# Mutating a minibinder against an aminoglycoside phosphotransferase domain-containing protein

The target is an aminoglycoside phosphotransferase domain-containing protein from Actinomycetes.

Target sequence: MSRLGGGNDAGASRVGGTVRRPVREWTPSVHELLRHLESKGFEGAPRVLGVDAEGREVLTYLEGDTMGDAAVWPGWSRTDATLVQVAEWTRAFHEAVADFVPSPGARWRTGVPWTPGTVVVHNDATPFNAAWHEGRLTGFFDWDFAGPATIGSDVAWMAHAWVPLYARRVTALEGFTDFDARPARLRLFLDAYGWSGGTDSVIKEIQARMRARAAQIRRYGAGGEGLYGRLLRGGVADDLDEAIRELDDFPR

Starting binder: MSDSEITSELFKKARSAYKKLKESFDENGDPDFPIDDFPLDDEDDPIFFSLLFKFLFFFLDFLEKLLE

The two are predicted to dock like this:
Amino acid sequence: MSRLGGGNDAGASRVGGTVRRPVREWTPSVHELLRHLESKGFEGAPRVLGVDAEGREVLTYLEGDTMGDAAVWPGWSRTDATLVQVAEWTRAFHEAVADFVPSPGARWRTGVPWTPGTVVVHNDATPFNAAWHEGRLTGFFDWDFAGPATIGSDVAWMAHAWVPLYARRVTALEGFTDFDARPARLRLFLDAYGWSGGTDSVIKEIQARMRARAAQIRRYGAGGEGLYGRLLRGGVADDLDEAIRELDDFPR
Amino acid sequence: MSDSEITSELFKKARSAYKKLKESFDENGDPDFPIDDFPLDDEDDPIFFSLLFKFLFFFLDFLEKLLE
Repeated sequence: MSRLGGGNDAGASRVGGTVRRPVREWTPSVHELLRHLESKGFEGAPRVLGVDAEGREVLTYLEGDTMGDAAVWPGWSRTDATLVQVAEWTRAFHEAVADFVPSPGARWRTGVPWTPGTVVVHNDATPFNAAWHEGRLTGFFDWDFAGPATIGSDVAWMAHAWVPLYARRVTALEGFTDFDARPARLRLFLDAYGWSGGTDSVIKEIQARMRARAAQIRRYGAGGEGLYGRLLRGGVADDLDEAIRELDDFPR
Repeated sequence: MSDSEITSELFKKARSAYKKLKESFDENGDPDFPIDDFPLDDEDDPIFFSLLFKFLFFFLDFLEKLLE
């Protein structure tokens, strides 16, 4: 058991140079995606080796270290150079996946069907799923949430996670305290990606997702009970509103 | 405890809570997963819920789409 993100991550375990995980109804679709990425020469993802005698999927292990349980990002991971590597990974991934057409009847964990004009994206390519070797991004593991989306929505999601663009209260705890640098970092990410859709479209997409989460928390937390009620009392919806307002001030 | 040590403890608790929530949903495998009723440690610190929500952001989007 090594870097697999805090013990039993969906039953994952390391066996030699491989990762073994339970097969789920979306696993065949994820395997089809990963084999496609391999066929394109994309190196930033695990390879599928098969299914073992116990019925578990067998994937290659991405070399390198992870952020593990650290709340504060390591200093090297907060640099502009790291942000550029993530943007370049994102671009290379989108290029490799652009012509992927899933088999008819493919199932995704998100439940969103693939249609022409959409692509299959990782959906969870955050710092906690990144592997690093000698300060360089090796790739992302844990593709269980992979599923159909648009290129633009995934660009926006990656910017949100890596610039980062979520609430100051959380980003400060993670070691990001130069809040005035965020507009320049967003521009750097989009430029390194080669994004042609304009900064405004990315900001609007991020804001829309934040509004939806704030509305969800208020809707289900209005009674004051349960997880949503505790999130609401914890100020999470207000944090989202503040983050939305801060994005309004970004240069367009 | 220092502020840095307190933050690290809250982060570990939030990550652990998220993993338990995620595993319980996967174990049940159904769209009626009772996330609102899932027992959490009796933590009221707003920082804990801000950290937990960082993990929950995409998961809650996913869950709401299933409930629609």

All structures here are modeled, and every effect on binding is predicted from them rather than measured.

1. R15M, in the binder's first helix, leaves predicted affinity about the same. Arg15 makes a salt bridge with target Asp69 and a hydrogen bond to the Gly68 backbone, whereas methionine lies against target Asp69 and Phe128. The new packing may offset the lost polar contacts. The starting sequence remains the working design.

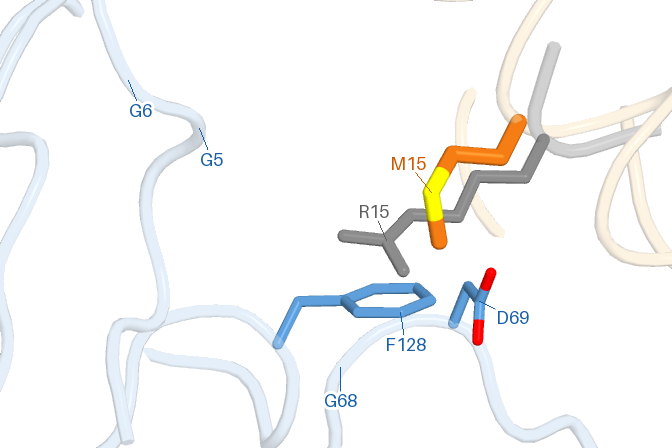
R15M near target Gly68, Asp69 and Phe128, with the old side chain in gray, the new one in orange and target residues in blue. The close-ups each come from a single predicted structure, whose polar contacts are dashed; the text counts only contacts that most of the models share.

2. With L51F, in the second helix, computed binding goes up. Leu51 only grazes target Leu173, while phenylalanine rests against both Leu173 and Ala71, and binder Ile47 now meets Leu173 too. The larger ring probably fills space that leucine leaves open. This candidate becomes the working design.

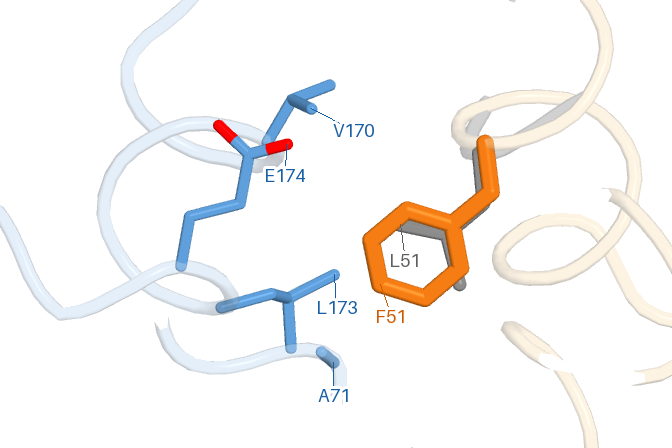
L51F with target Ala71, Val170, Leu173 and Glu174.

3. F57L, further along that helix, gives a poorer predicted binder and is dropped. Phe57 sits among target Trp157, His160, Arg209, Met210 and Arg213, of which leucine keeps only Trp157 and Arg213. Leucine is still hydrophobic, so it likely lacks the size or flat shape this pocket takes.

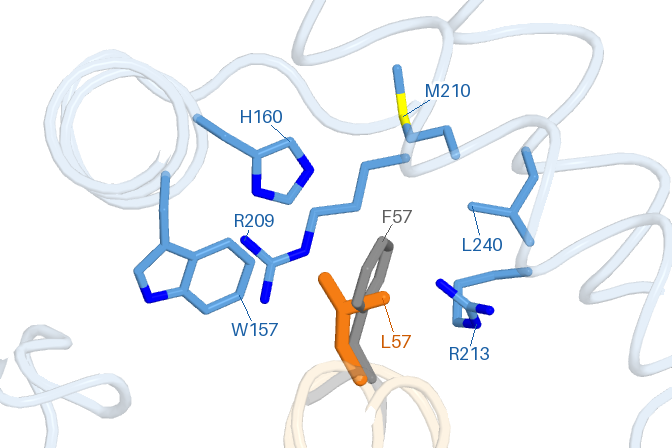
F57L among target Trp157, His160, Arg209, Met210 and Arg213.

4. The S50Q candidate is predicted to bind about as well as the working design, which keeps serine. Ser50 hydrogen-bonds to target Arg169. Glutamine instead lies along target Arg169, Val170 and Val236 and hydrogen-bonds to Asp239 and the Gly234 backbone. Binder Asp61 loses its salt bridge to target Arg209, which may cancel any gain.

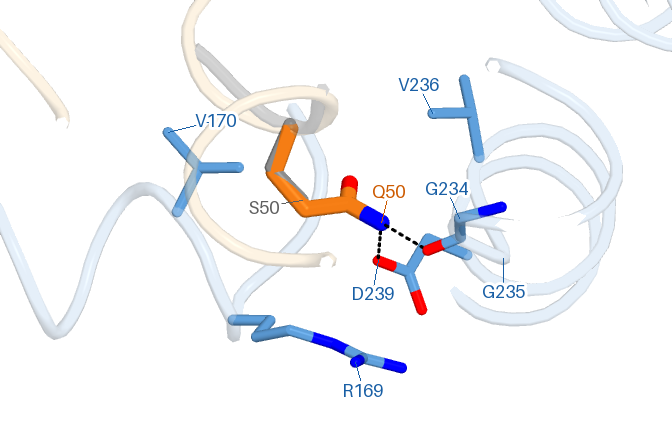
S50Q beside target Arg169, Val170, Gly234, Val236 and Asp239.

5. Combining F55A, F57L and E64L in the second helix sends computed binding far down, and none is kept. Before mutation, Phe55 contacts target Phe128, Phe57 occupies the pocket by target Trp157, and Glu64 pairs with target Arg213. The mutant cannot be placed reliably on the target, so its contacts are unknown. F57L is unfavorable alone, but the shares of the other two cannot be separated.

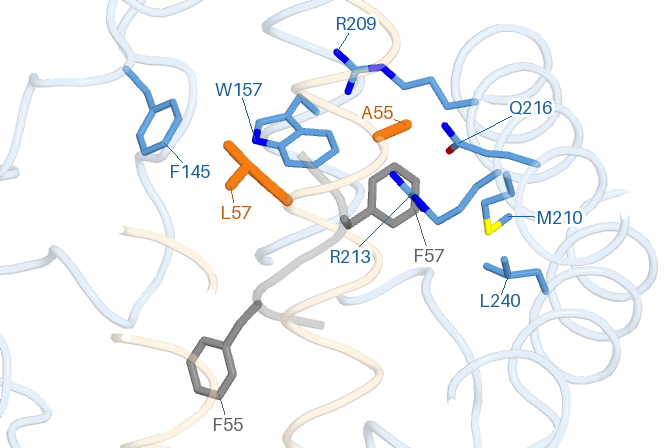
F57L and F55A with target Phe145, Trp157, Arg209 and Arg213.

6. For K19P, the predicted effect is strongly negative, so lysine stays. Lys19 hydrogen-bonds to the backbone of target Asn8, while proline only brushes Asn8 and Ala10. Farther away, binder Asp36 loses its contacts with target Gly226 and Leu227. Proline lacks the amide hydrogen that a helix relies on, so it plausibly distorts the first helix and shifts how the binder sits.

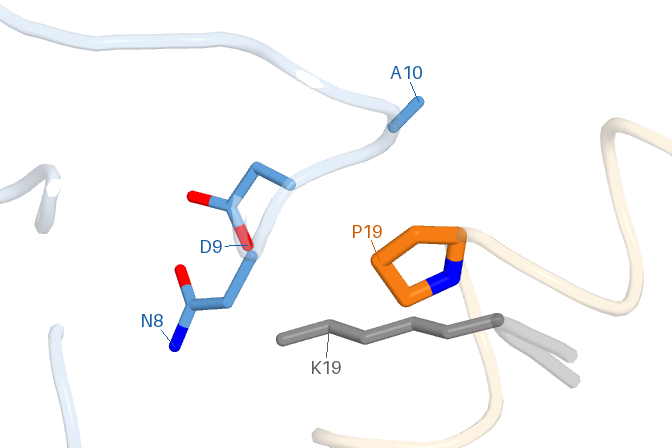
K19P next to target Asn8, Asp9 and Ala10.

7. Predicted affinity is lower with F53Y, and the working design is unchanged. From the second helix, Phe53 nestles against target Arg213, Ile217, Val236 and Leu240, but tyrosine retains only the last two. The added hydroxyl probably fits poorly in this largely nonpolar site and displaces the ring.

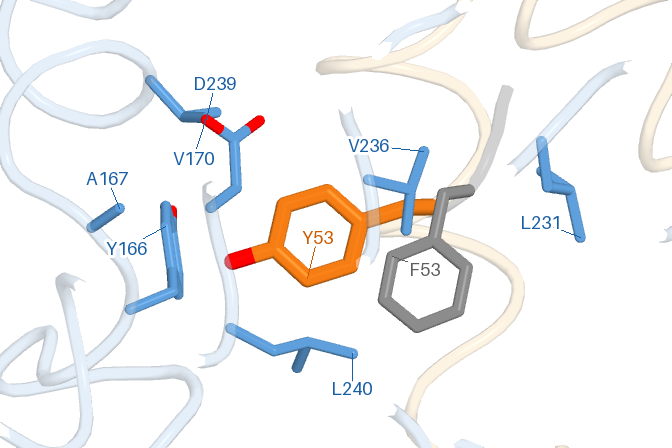
F53Y with target Tyr166, Leu231, Val236 and Leu240.

8. A candidate carrying I35V, I47V and F53P is predicted to bind much worse and is set aside. Ile35, in the binder's loop, contacts target Leu227 and Tyr228, and Ile47 contacts target Leu173; the shorter valines hardly reach Leu227 and Leu173. Of Phe53's partners, proline keeps only target Val236. Replacing a packed ring with a helix breaker is a likely cause, though none of these mutations is tested alone.

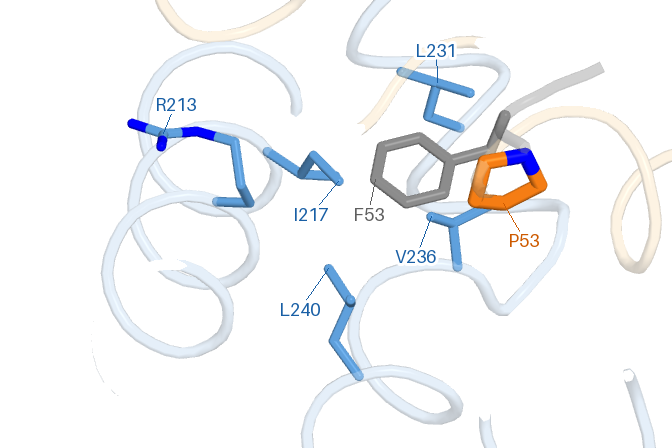
F53P facing target Arg213, Ile217, Val236 and Leu240.

9. F57Y has an essentially neutral predicted effect and is not adopted. Tyrosine preserves the ring's contacts with target Trp157, His160, Arg209 and Arg213, giving up only Met210. Set beside the leucine result, this suggests that the pocket prefers an aromatic ring and, unlike the site around binder Phe53, accepts a hydroxyl.

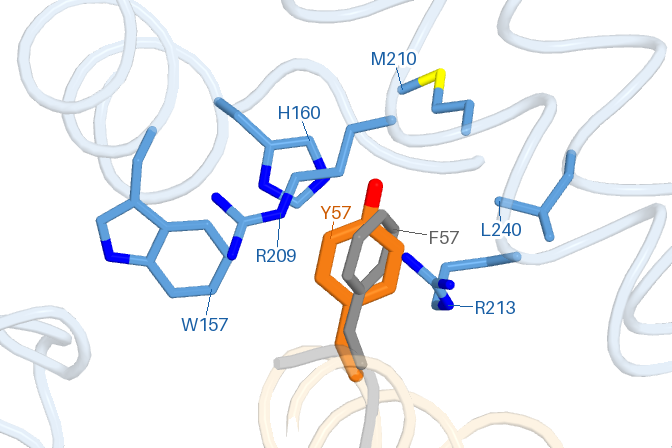
F57Y among target Trp157, His160, Arg209, Met210 and Arg213.

10. Together, I35S, K54F and E64L make a far poorer predicted binder, which is discarded. Ser35 loses isoleucine's hold on target Leu227 and Tyr228. Phe54 touches target Trp73 and Tyr166 but cannot form lysine's hydrogen bond to Tyr166 or its salt bridge to Glu174. Leu64 lies against target Gln216 and Tyr220, without glutamate's salt bridge to Arg213. The new nonpolar contacts apparently fail to replace what is lost, but no single mutation can be blamed.

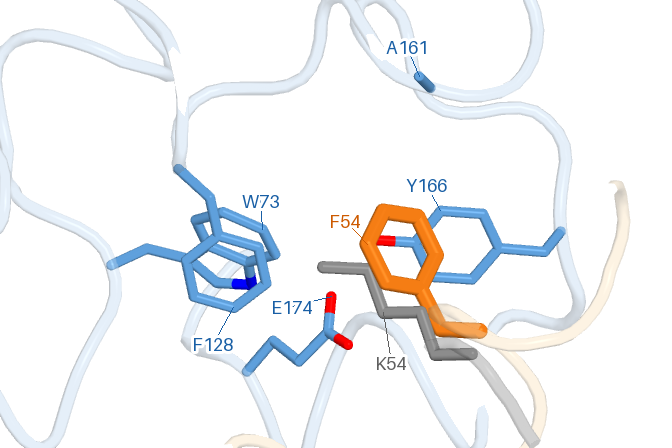
K54F with target Trp73, Tyr166 and Glu174.

11. Computed binding goes down with F57K, so phenylalanine is retained. Lysine hydrogen-bonds to target His160 but reproduces none of the ring's packing. It also brings a positive charge near target Arg209 and Arg213, which may add to the cost of removing the aromatic group.

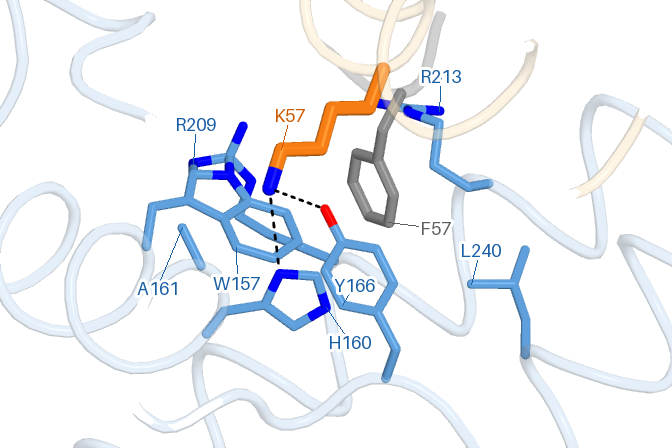
F57K near target Trp157, His160, Arg209 and Arg213.

12. F49I, early in the second helix, makes little difference to predicted affinity and is not carried forward. Isoleucine keeps phenylalanine's contacts with target Arg230 and Leu231 and adds Gly234. A nonpolar side chain without a ring seems sufficient here.

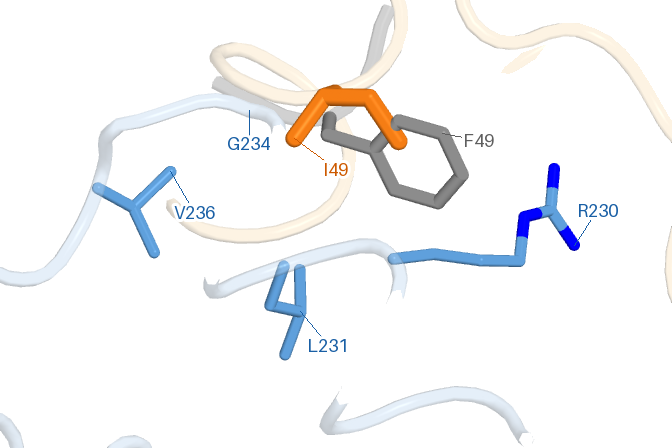
F49I against target Arg230, Leu231, Gly234 and Val236.

13. The predicted effect of I35Q, F49L and S50W together is negative, and the working design stands. Leu49 retains target Arg230 and Leu231. Trp50 exchanges serine's hydrogen bond to target Arg169 for one to Asp239 and spreads over a patch including Tyr166, Val170 and Leu240. Gln35, however, only skims the target where isoleucine packed, and binder Asp36 lets go of target Gly226 and Leu227. The loosened loop may outweigh tryptophan's contacts, or the bulky tryptophan may itself shift the binder.

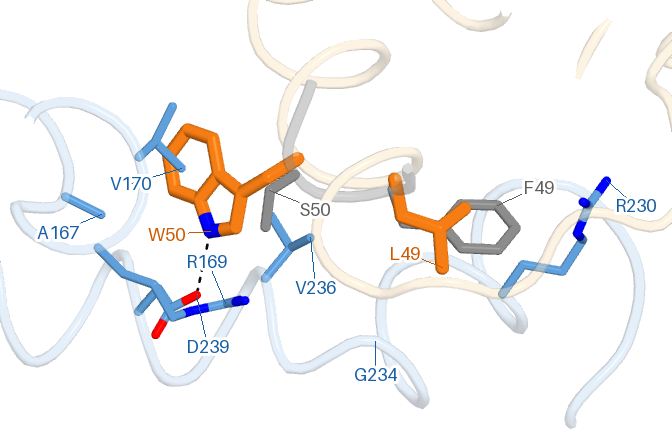
S50W and F49L with target Arg169, Val170, Arg230, Val236 and Asp239.

14. With R15Q, computed binding is about level, and arginine stays. Glutamine rests against target Asp69 without the salt bridge or the hydrogen bond to Gly68. Since methionine behaves similarly, the charge at this position appears dispensable.

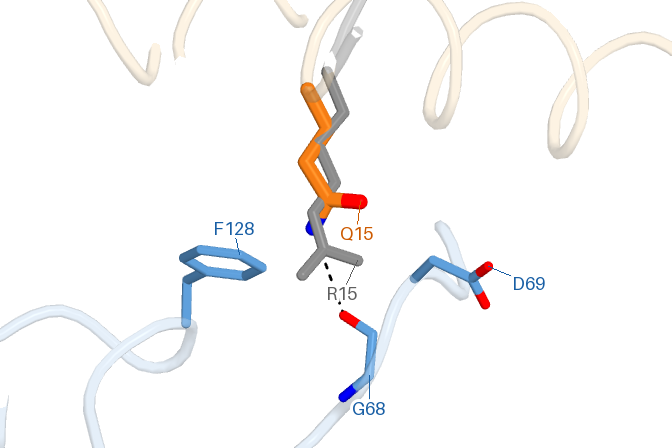
R15Q beside target Gly68, Asp69 and Phe128.

15. F11M, K19E and D44E yield a comparable predicted binder, which is not taken up. Met11 keeps target Ala71 and Phe128 but loses Asp69 and Ala70. Glu19 gives up the hydrogen bond to target Asn8 and sits near the like charge of Asp9, while Glu44, in the loop, loses aspartate's salt bridge to target Arg230. Either these contacts matter little, or new packing elsewhere, such as binder Leu56 on target Leu231, compensates.

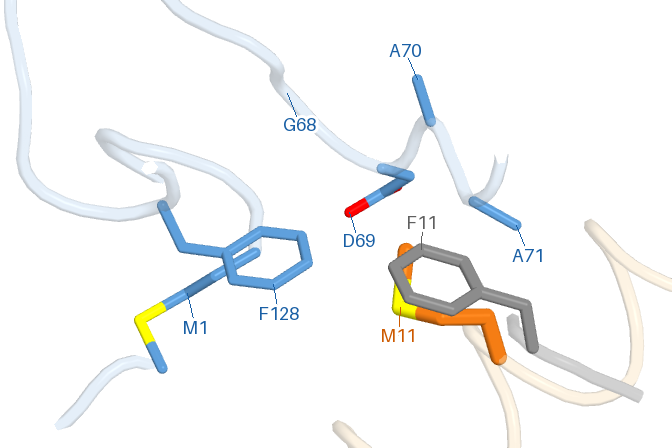
F11M with target Asp69, Ala70, Ala71 and Phe128.

16. Predicted affinity hardly moves with K19M, and lysine is kept. Methionine loses the hydrogen bond to target Asn8 and makes only glancing contact with Asp9 and Ala10. That bond therefore seems to count for little, which supports reading the proline result as a backbone problem.

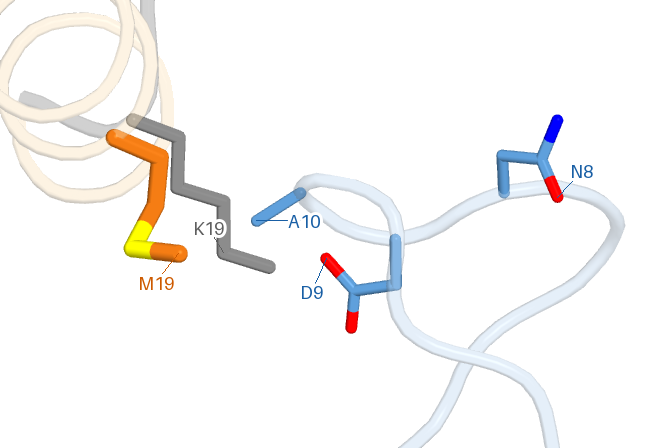
K19M next to target Asn8, Asp9 and Ala10.

17. The candidate with K12R, D44E and D61E is predicted to bind better and becomes the working design. Arg12 touches target Asp69 as lysine did, Glu61 keeps aspartate's salt bridges to target Arg209 and Arg213, and Glu44 loses the bridge to target Arg230. These contacts do not explain the gain. Binder Ser8 newly engages target Ala70 and the Ala71 backbone, and binder Phe49 reaches target Gly234, so a subtle reseating may contribute. No one mutation can take the credit.

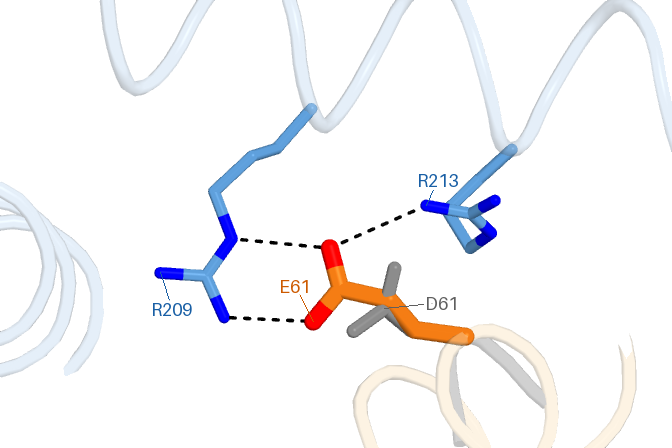
D61E with target Arg209 and Arg213.

The best design overall carries L51F, K12R, D44E and D61E. Its predicted affinity is higher than that of the starting binder, and its interface is modeled with confidence.

Final binder: MSDSEITSELFRKARSAYKKLKESFDENGDPDFPIDDFPLDDEEDPIFFSFLFKFLFFFLEFLEKLLE

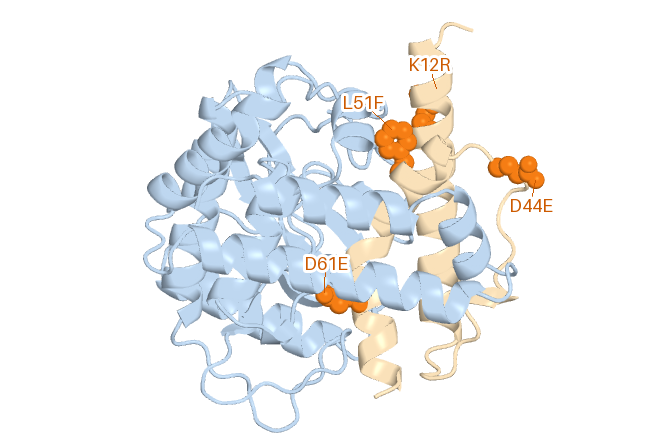
The whole final complex, with the target in pale blue, the binder in pale orange and side chains that differ from the start as orange spheres.

The predictions favor a binder whose second helix presents aromatic rings to this target. That means phenylalanine at 51 against target Ala71 and Leu173, phenylalanine at 53 against target Ile217, Val236 and Leu240, and phenylalanine or tyrosine at 57 beside target Trp157 and His160. Binder Phe55, Phe58, Phe59 and Phe62 extend this surface toward target Phe128 and Phe145, though their individual contributions are untested.

Around that core, the best model pairs binder Lys54 with target Glu174, and acidic side chains at 61 and 64 with the target's Arg209 and Arg213 patch. Binder Ile35 and Asp36 hold the loop against target Leu227 and Tyr228. These look worth preserving, although the evidence comes from contacts and combined mutations. Binder positions 15, 19, 49 and 50 are more forgiving, each accepting some substitution without a predicted gain.

The predictions argue against proline within the helices, leucine or lysine at 57, tyrosine at 53, and combinations that strip loop packing and salt bridges together. They also give no reason to favor a side chain merely because it touches more of the target.